Target, an acyl-CoA thioesterase from Myxococcia (possibly one domain of it): MSPVLPDRSLFKVKVDMEVRWGDMDALGHVNNARYLTFFETARIAYFGSLGPDKRISVEGATPVLARVTCDYLRPVEYPATLQVGVRVTRVGSTSFEFEHLVLDKATGEPCAFGTAVLVAFDLRTRAKAPLPESIRARIREVDGL

Starting design, a 66-residue minibinder: GDDDDDSLAYRVRLEIERNFGKDGEPDTWRVTLRFRDSDEVLASYVFRSEEDAEDQFNETARELRQ

Computed backbone of the complex, before any changes:
């Protein structure tokens, strides 16, 4: 049974990524380990619209990755362009969760799906911290949360 | 051949999760491979560094058949 995927129209931030020859494994498919990097690039783009200076790392609090999942749905071969959609699905007092949907841009086929939980972390105290308002405002702006 | 729907790769979820340490305890990272439909754990590994956990995650991902 195919996994139930969120509607692609929910992903308002999308990043096109050209598959590179170096992304291939010995079988000619995108190395399954590469999808975490694709997810990270999309998460950076989600917040990169706040400016070029890494504004997601705000005063006294830095989001750190607490959990990542990856579901592999379809192999990808070079050459290809992947469209990686990213959205926030949940926001708490100190954490928020992304979904990432990877599509083959030419065919529309889902290739991978993953989630990530990020936690605002005060590097000085080494403790969880409230999510900065800049992050909350961006999530509200993009995903209405 | 014997690879029609090497369905393990497409039936599983791979996870890496950080457990934040308390009061001088180090953080740990858990890598878990499980079936998506049943949540049955097929493998689980614990590491004391993010780098080692990521290496295991990547190795497991590569070993999944296409």
């Amino acid at each position: 049974m195919s996994p139930v995927l969120p509607d692609r129209s929910l992903f308002k931030v999308k990043v096109d990524m050209e598959v590179r020859w170096g992304d291939m494994d010995a079988l000619g498919h995108v190395n399954n380990a590469r999808y975490l990097t694709f997810f990270e690039t999309a998460r950076i783009a989600y917040f990169g619209s706040l400016g070029p200076d890494k504004r997601i790392s705000v005063e006294g609090a830095t989001p750190v990755l607490a959990r990542v999942t990856c579901d592999y749905l379809r192999p990808v071969e070079y050459p290809a362009t992947l469209q990686v959609g990213v959205r926030v699905t949940r926001v708490g007092s100190t954490s928020f969760e992304f979904e990432h949907l990877v599509l083959d841009k030419a065919t529309g086929e889902p290739c991978a799906f993953g989630t990530a939980v990020l936690v605002a972390f005060d590097l000085r105290t080494r403790a969880k911290a409230p999510l900065p308002e800049s992050i909350r405002a961006r999530i509200r702006e993009v995903d209405g949360l | 051949g014997d690879d029609d729907d090497d369905s393990l790769a497409y039936r599983v979820r791979l996870e890496i999760e950080r457990n934040f340490g308390k009061d001088g305890e180090p953080d740990t990272w858990r890598v878990t491979l499980r079936f998506r439909d049943s949540d049955e754990v097929l493998a689980s590994y614990v590491f004391r560094s993010e780098e080692d956990a990521e290496d295991q995650f990547n190795e497991t991902a590569r070993e999944l058949r296409q």

The site ran along the target's V64–Y72 strand, with L73–P75 at one end and N31–L36 alongside. The binder's first strand paired with it through backbone hydrogen bonds from L14, I16 and R18, while its helix faced target N32, A33 and L36. All structures and binding effects here were computed and would need testing at the bench.

Residues belong to the binder unless marked as the target's. The parent is the best design at that point.

## Mutant 1

F20→L with A61→I was expected to hurt binding. The loop residue F20 had lain against target V64, A66, V119, F121 and K128, whereas leucine reached only F121, suggesting that this largely hydrophobic patch suited a broad ring. In the helix, I61 reached target Y72 but lost alanine's backbone hydrogen bond to target N32.

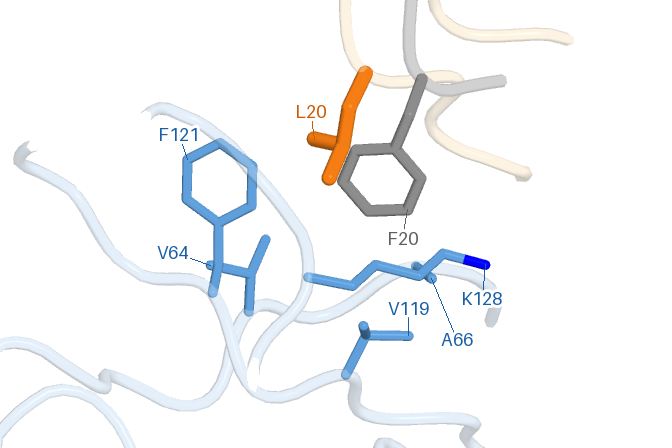
F20→L beside target V64, A66, V119, F121 and K128, with the old side chain gray, the new one orange and target residues blue. Here and below, any dashes link polar atoms that lie close in one sampled model; the text goes by what most predictions agree on, which may be fewer bonds.

## Mutant 2

Together, I16→E, F20→E and L64→I were expected to hurt badly. The mutant could not be placed reliably on the target. Charged glutamates had replaced hydrophobic residues facing target V68 and the F121 patch, a plausible cause, though the helix substitution beside target Y72 could also have contributed.

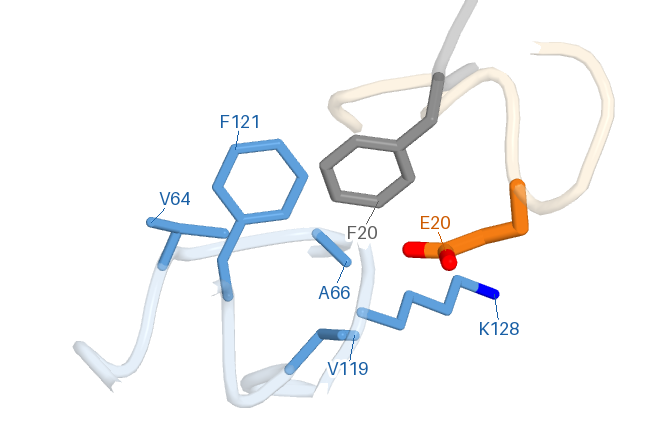
F20→E laid onto the parent's pose, near target V64, A66, V119, F121 and K128.

## Mutant 3

E17→D and Q66→N left predicted binding about unchanged. The shorter strand residue D17 added a salt bridge to target R67, but E15 stopped packing against that arginine, perhaps offsetting the gain. Q66, at the chain's end, had only grazed the target. The parent was kept.

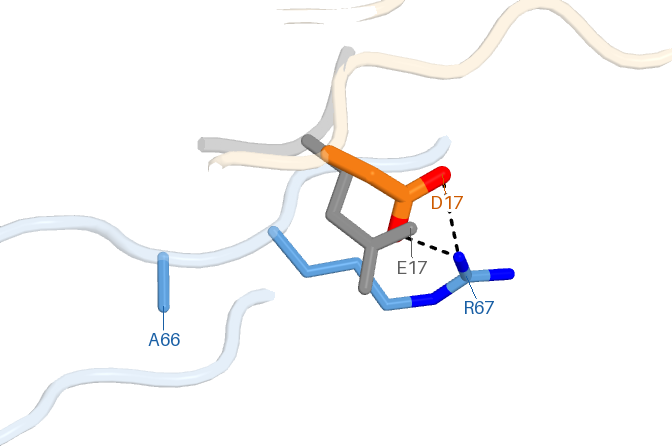
E17→D beside target A66 and R67.

## Mutant 4

The combination of E15→T, L64→A and Q66→S was expected to hurt. Threonine still touched target R67 and T69 but, lacking a charge, gave up the salt bridge to R67. A64 no longer reached target Y72. Either loss could have mattered, probably more than the marginal contacts of Q66.

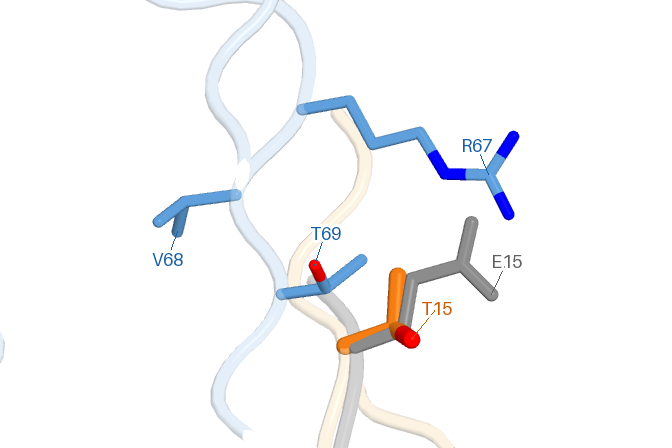
E15→T beside target R67, V68 and T69.

## Mutant 5

R13→V with F57→K was expected to hurt severely, and no dependable bound structure emerged. Valine could not supply the strand's salt bridge to target D71, and lysine put a charge where the helix had met hydrophobic target L36. Their separate effects remained unknown.

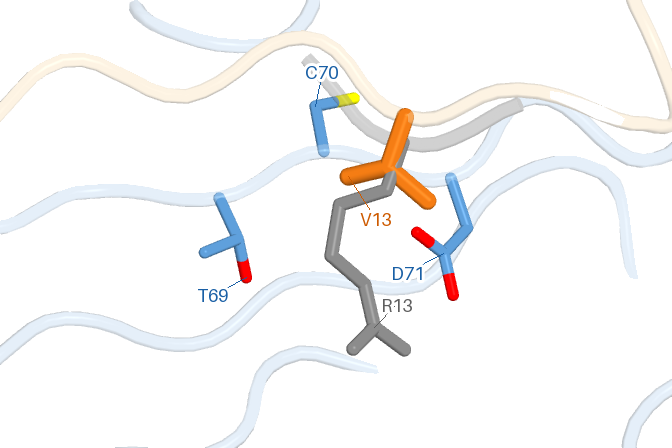
R13→V laid onto the parent's pose, near target T69, C70 and D71.

## Mutant 6

A9→L and F57→L were expected to help, and this mutant became the parent. In the N-terminal loop, leucine packed against target Y72, which alanine had hardly reached. L57 traded the ring's contact with target L36 for N32 and A33, and N58 gained a hydrogen bond to the backbone of target A33. A closer helix fit may have outweighed the loss of A61's backbone hydrogen bond.

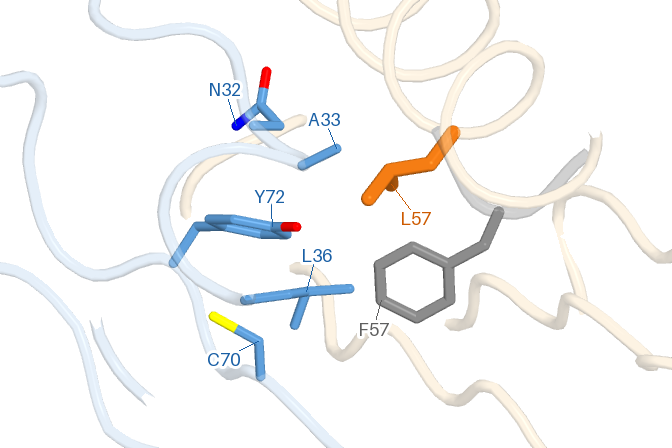
F57→L among target N32, A33, L36, C70 and Y72.

## Mutant 7

L33→A, F35→L and N58→D were also expected to help, and all were carried forward. Positions 33 and 35, in the second strand, had no lasting target contact before or after. D58 kept the helix's hydrogen bond to the backbone of target N32 but lost the one to A33, while E17 regained contact with target R67. These shifts did not clearly explain the improvement.

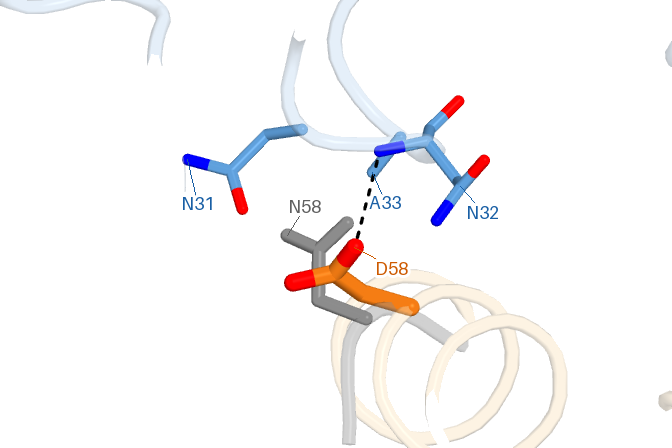
N58→D beside target N31, N32 and A33.

## Mutant 8

Introducing I16→F and L57→F was expected to hurt. F16 kept the backbone pairing with target V68 and added side-chain packing there. F57 returned to target L36 at the expense of A33, and E15 lost contact with target R67. The larger rings may have crowded the space where strand and helix met the target.

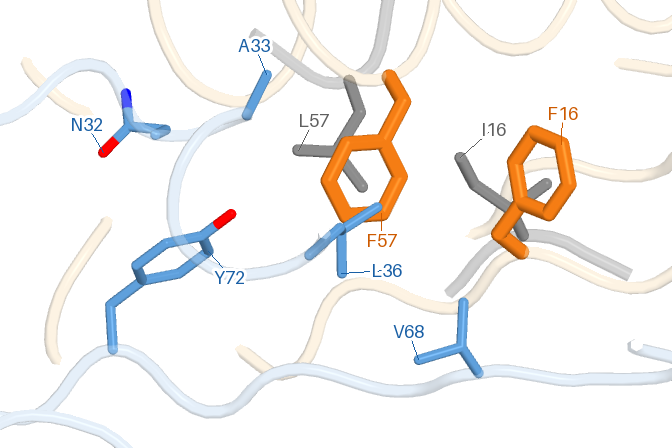
I16→F and L57→F near target N32, A33, L36, V68 and Y72.

## Mutant 9

R13→W with R18→Q was expected to hurt greatly. Tryptophan still touched target T69 but could not form the salt bridge to D71. Q18 preserved the backbone bond to target A66 but lost packing on V64 and A66. Both strand arginines were plausible contributors, one through its charge and the other through its long aliphatic stem.

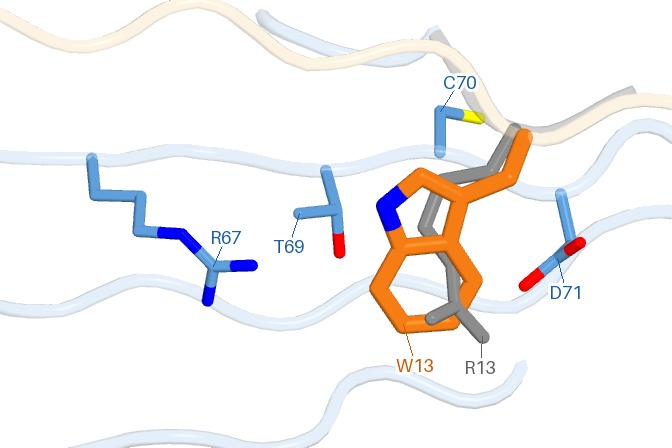
R13→W beside target R67, T69, C70 and D71.

## Mutant 10

The helix substitutions E50→Y and E59→A were expected to help, giving a new parent. Tyrosine packed against target L65, a hydrophobic side chain that glutamate had only brushed and was less suited to cover. Position 59 stayed clear of the target. D58 and R65 gained hydrogen bonds to target N32, although D58 also came near the like charge of target D25.

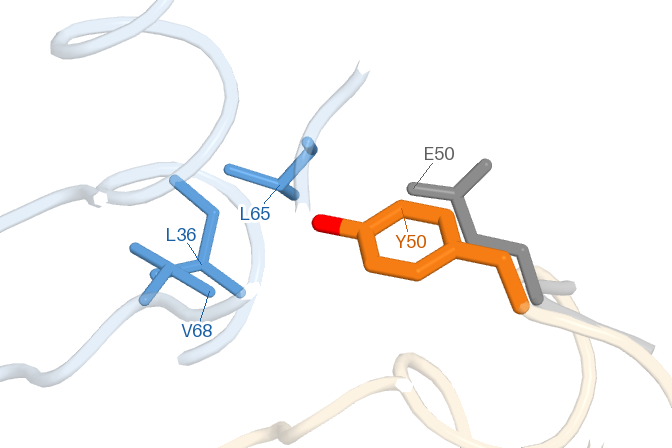
E50→Y near target L36, L65 and V68.

## Mutant 11

For R36→T with A61→H, the expectation was that binding would be badly hurt. The short threonine largely lost the loop's contacts with target P3 and D71. Histidine hydrogen-bonded to target N32 and reached Y72, but D58 lost a hydrogen bond to N32. Bulk at position 61 may have shifted the helix despite the added contacts.

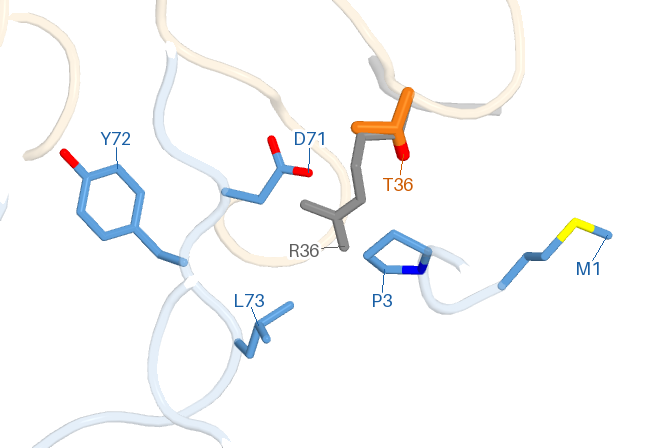
R36→T near target M1, P3, D71, Y72 and L73.

## Mutant 12

E17→Y and A61→P were expected to hurt heavily. Tyrosine still lay against target R67, though without a complementary charge. Proline made little contact with target N32, and D58 lost its hydrogen bond to target N31. Since proline lacks a backbone NH, distortion of the helix was a likely contributor.

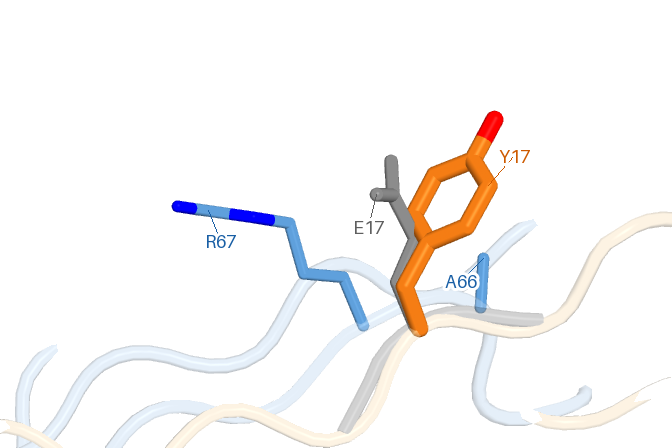
E17→Y beside target A66 and R67.

## Mutant 13

R36→I with R65→Q was expected to make little difference, so the parent stood. Isoleucine preserved packing on target P3 and D71, suggesting that position 36 did not need a charge. Q65 gave up the helix's salt bridge to target D25 and hydrogen bonds to H29 and N32, with no evident net cost.

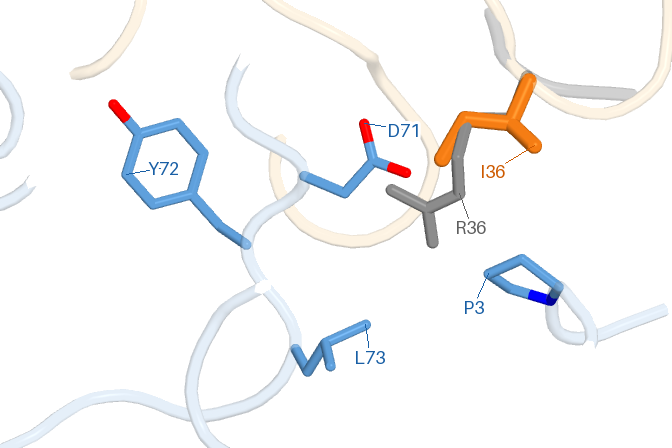
R36→I near target P3, D71, Y72 and L73.

## Mutant 14

G1→Y, Y10→D and I16→F were together expected to hurt sharply. Y1 found no stable partner. Y10 had covered target Y72 through P75, and the small, charged aspartate lost nearly all of that packing. F16 touched target L36 and V68, but E15 again lost contact with target R67, and Y50 left target L65. Both the missing loop ring and the added strand bulk were plausible causes.

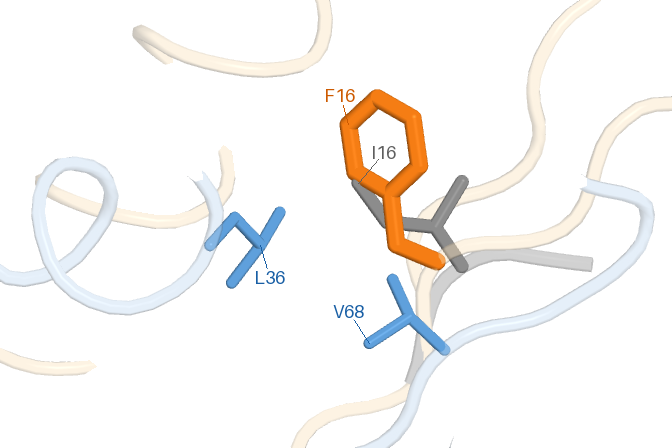
I16→F beside target L36 and V68.

## Mutant 15

D2→E and R62→E were expected neither to help nor to hurt, and were not kept. Position 2 remained away from the target. In the helix, E62 gained packing on target L27 and a hydrogen bond to N32, gains possibly cancelled by repulsion from target D25.

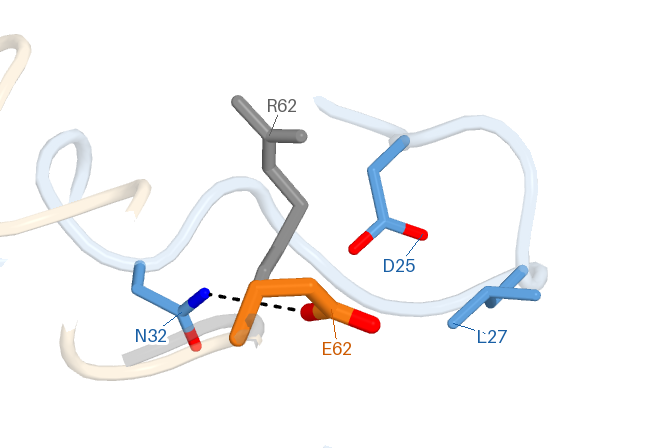
R62→E beside target D25, L27 and N32.

## Mutant 16

With R36→Y and R62→T, predicted binding again stayed about level, and the parent was retained. Tyrosine kept the contact with target P3 but not D71. T62 hydrogen-bonded to target N32, while Y10 lost contact with target R74 and R65 stopped packing on target H29. Both substituted positions appeared fairly tolerant.

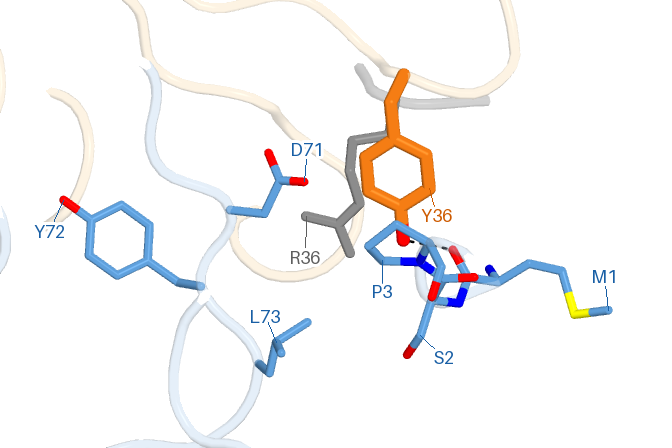
R36→Y near target M1, S2, P3, D71, Y72 and L73.

## Final design

The best design overall was mutant 10: GDDDDDSLLYRVRLEIERNFGKDGEPDTWRVTARLRDSDEVLASYVFRSYEDAEDQLDATARELRQ

It carried A9→L, L33→A, F35→L, E50→Y, F57→L, N58→D and E59→A. It was predicted to bind far better than the starting design, with a confidently modelled interface.

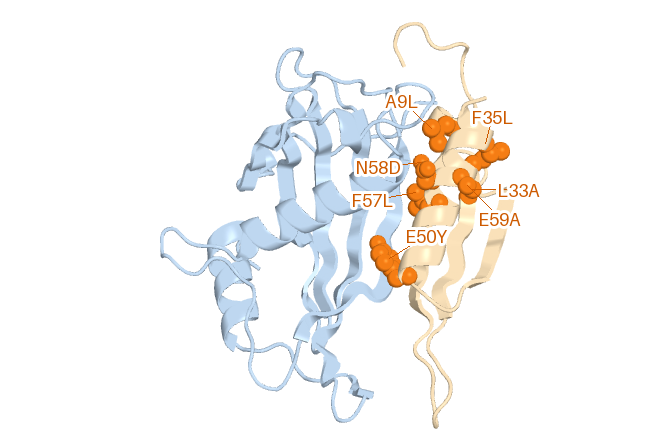
The final complex, with the target pale blue, the binder pale orange and side chains that differ from the start as orange spheres.

## What the target wants

Every mutant combined substitutions, so preferences at single positions remained inferences. The predictions favored a strand pairing through L14, I16 and R18 with target C70, V68 and A66, with arginine at 13 for target D71 and acidic residues at 15 and 17 beside target R67. They favored hydrophobic cover at both ends: L9 and Y10 at target Y72–P75, F20 on the F121 patch, and Y50 on target L65.

Along the helix, they favored leucine at 57, a small alanine at 61, and a short hydrogen-bonding side chain at 58 for target N31 and N32. Positions 36, 62 and 65 appeared more forgiving.

The changes to avoid, judging from mutants predicted to bind worse, were removing R13, replacing hydrophobic residues at 10, 16, 20 or 57 with charged ones, enlarging I16 to phenylalanine, and placing a bulky residue or proline at 61.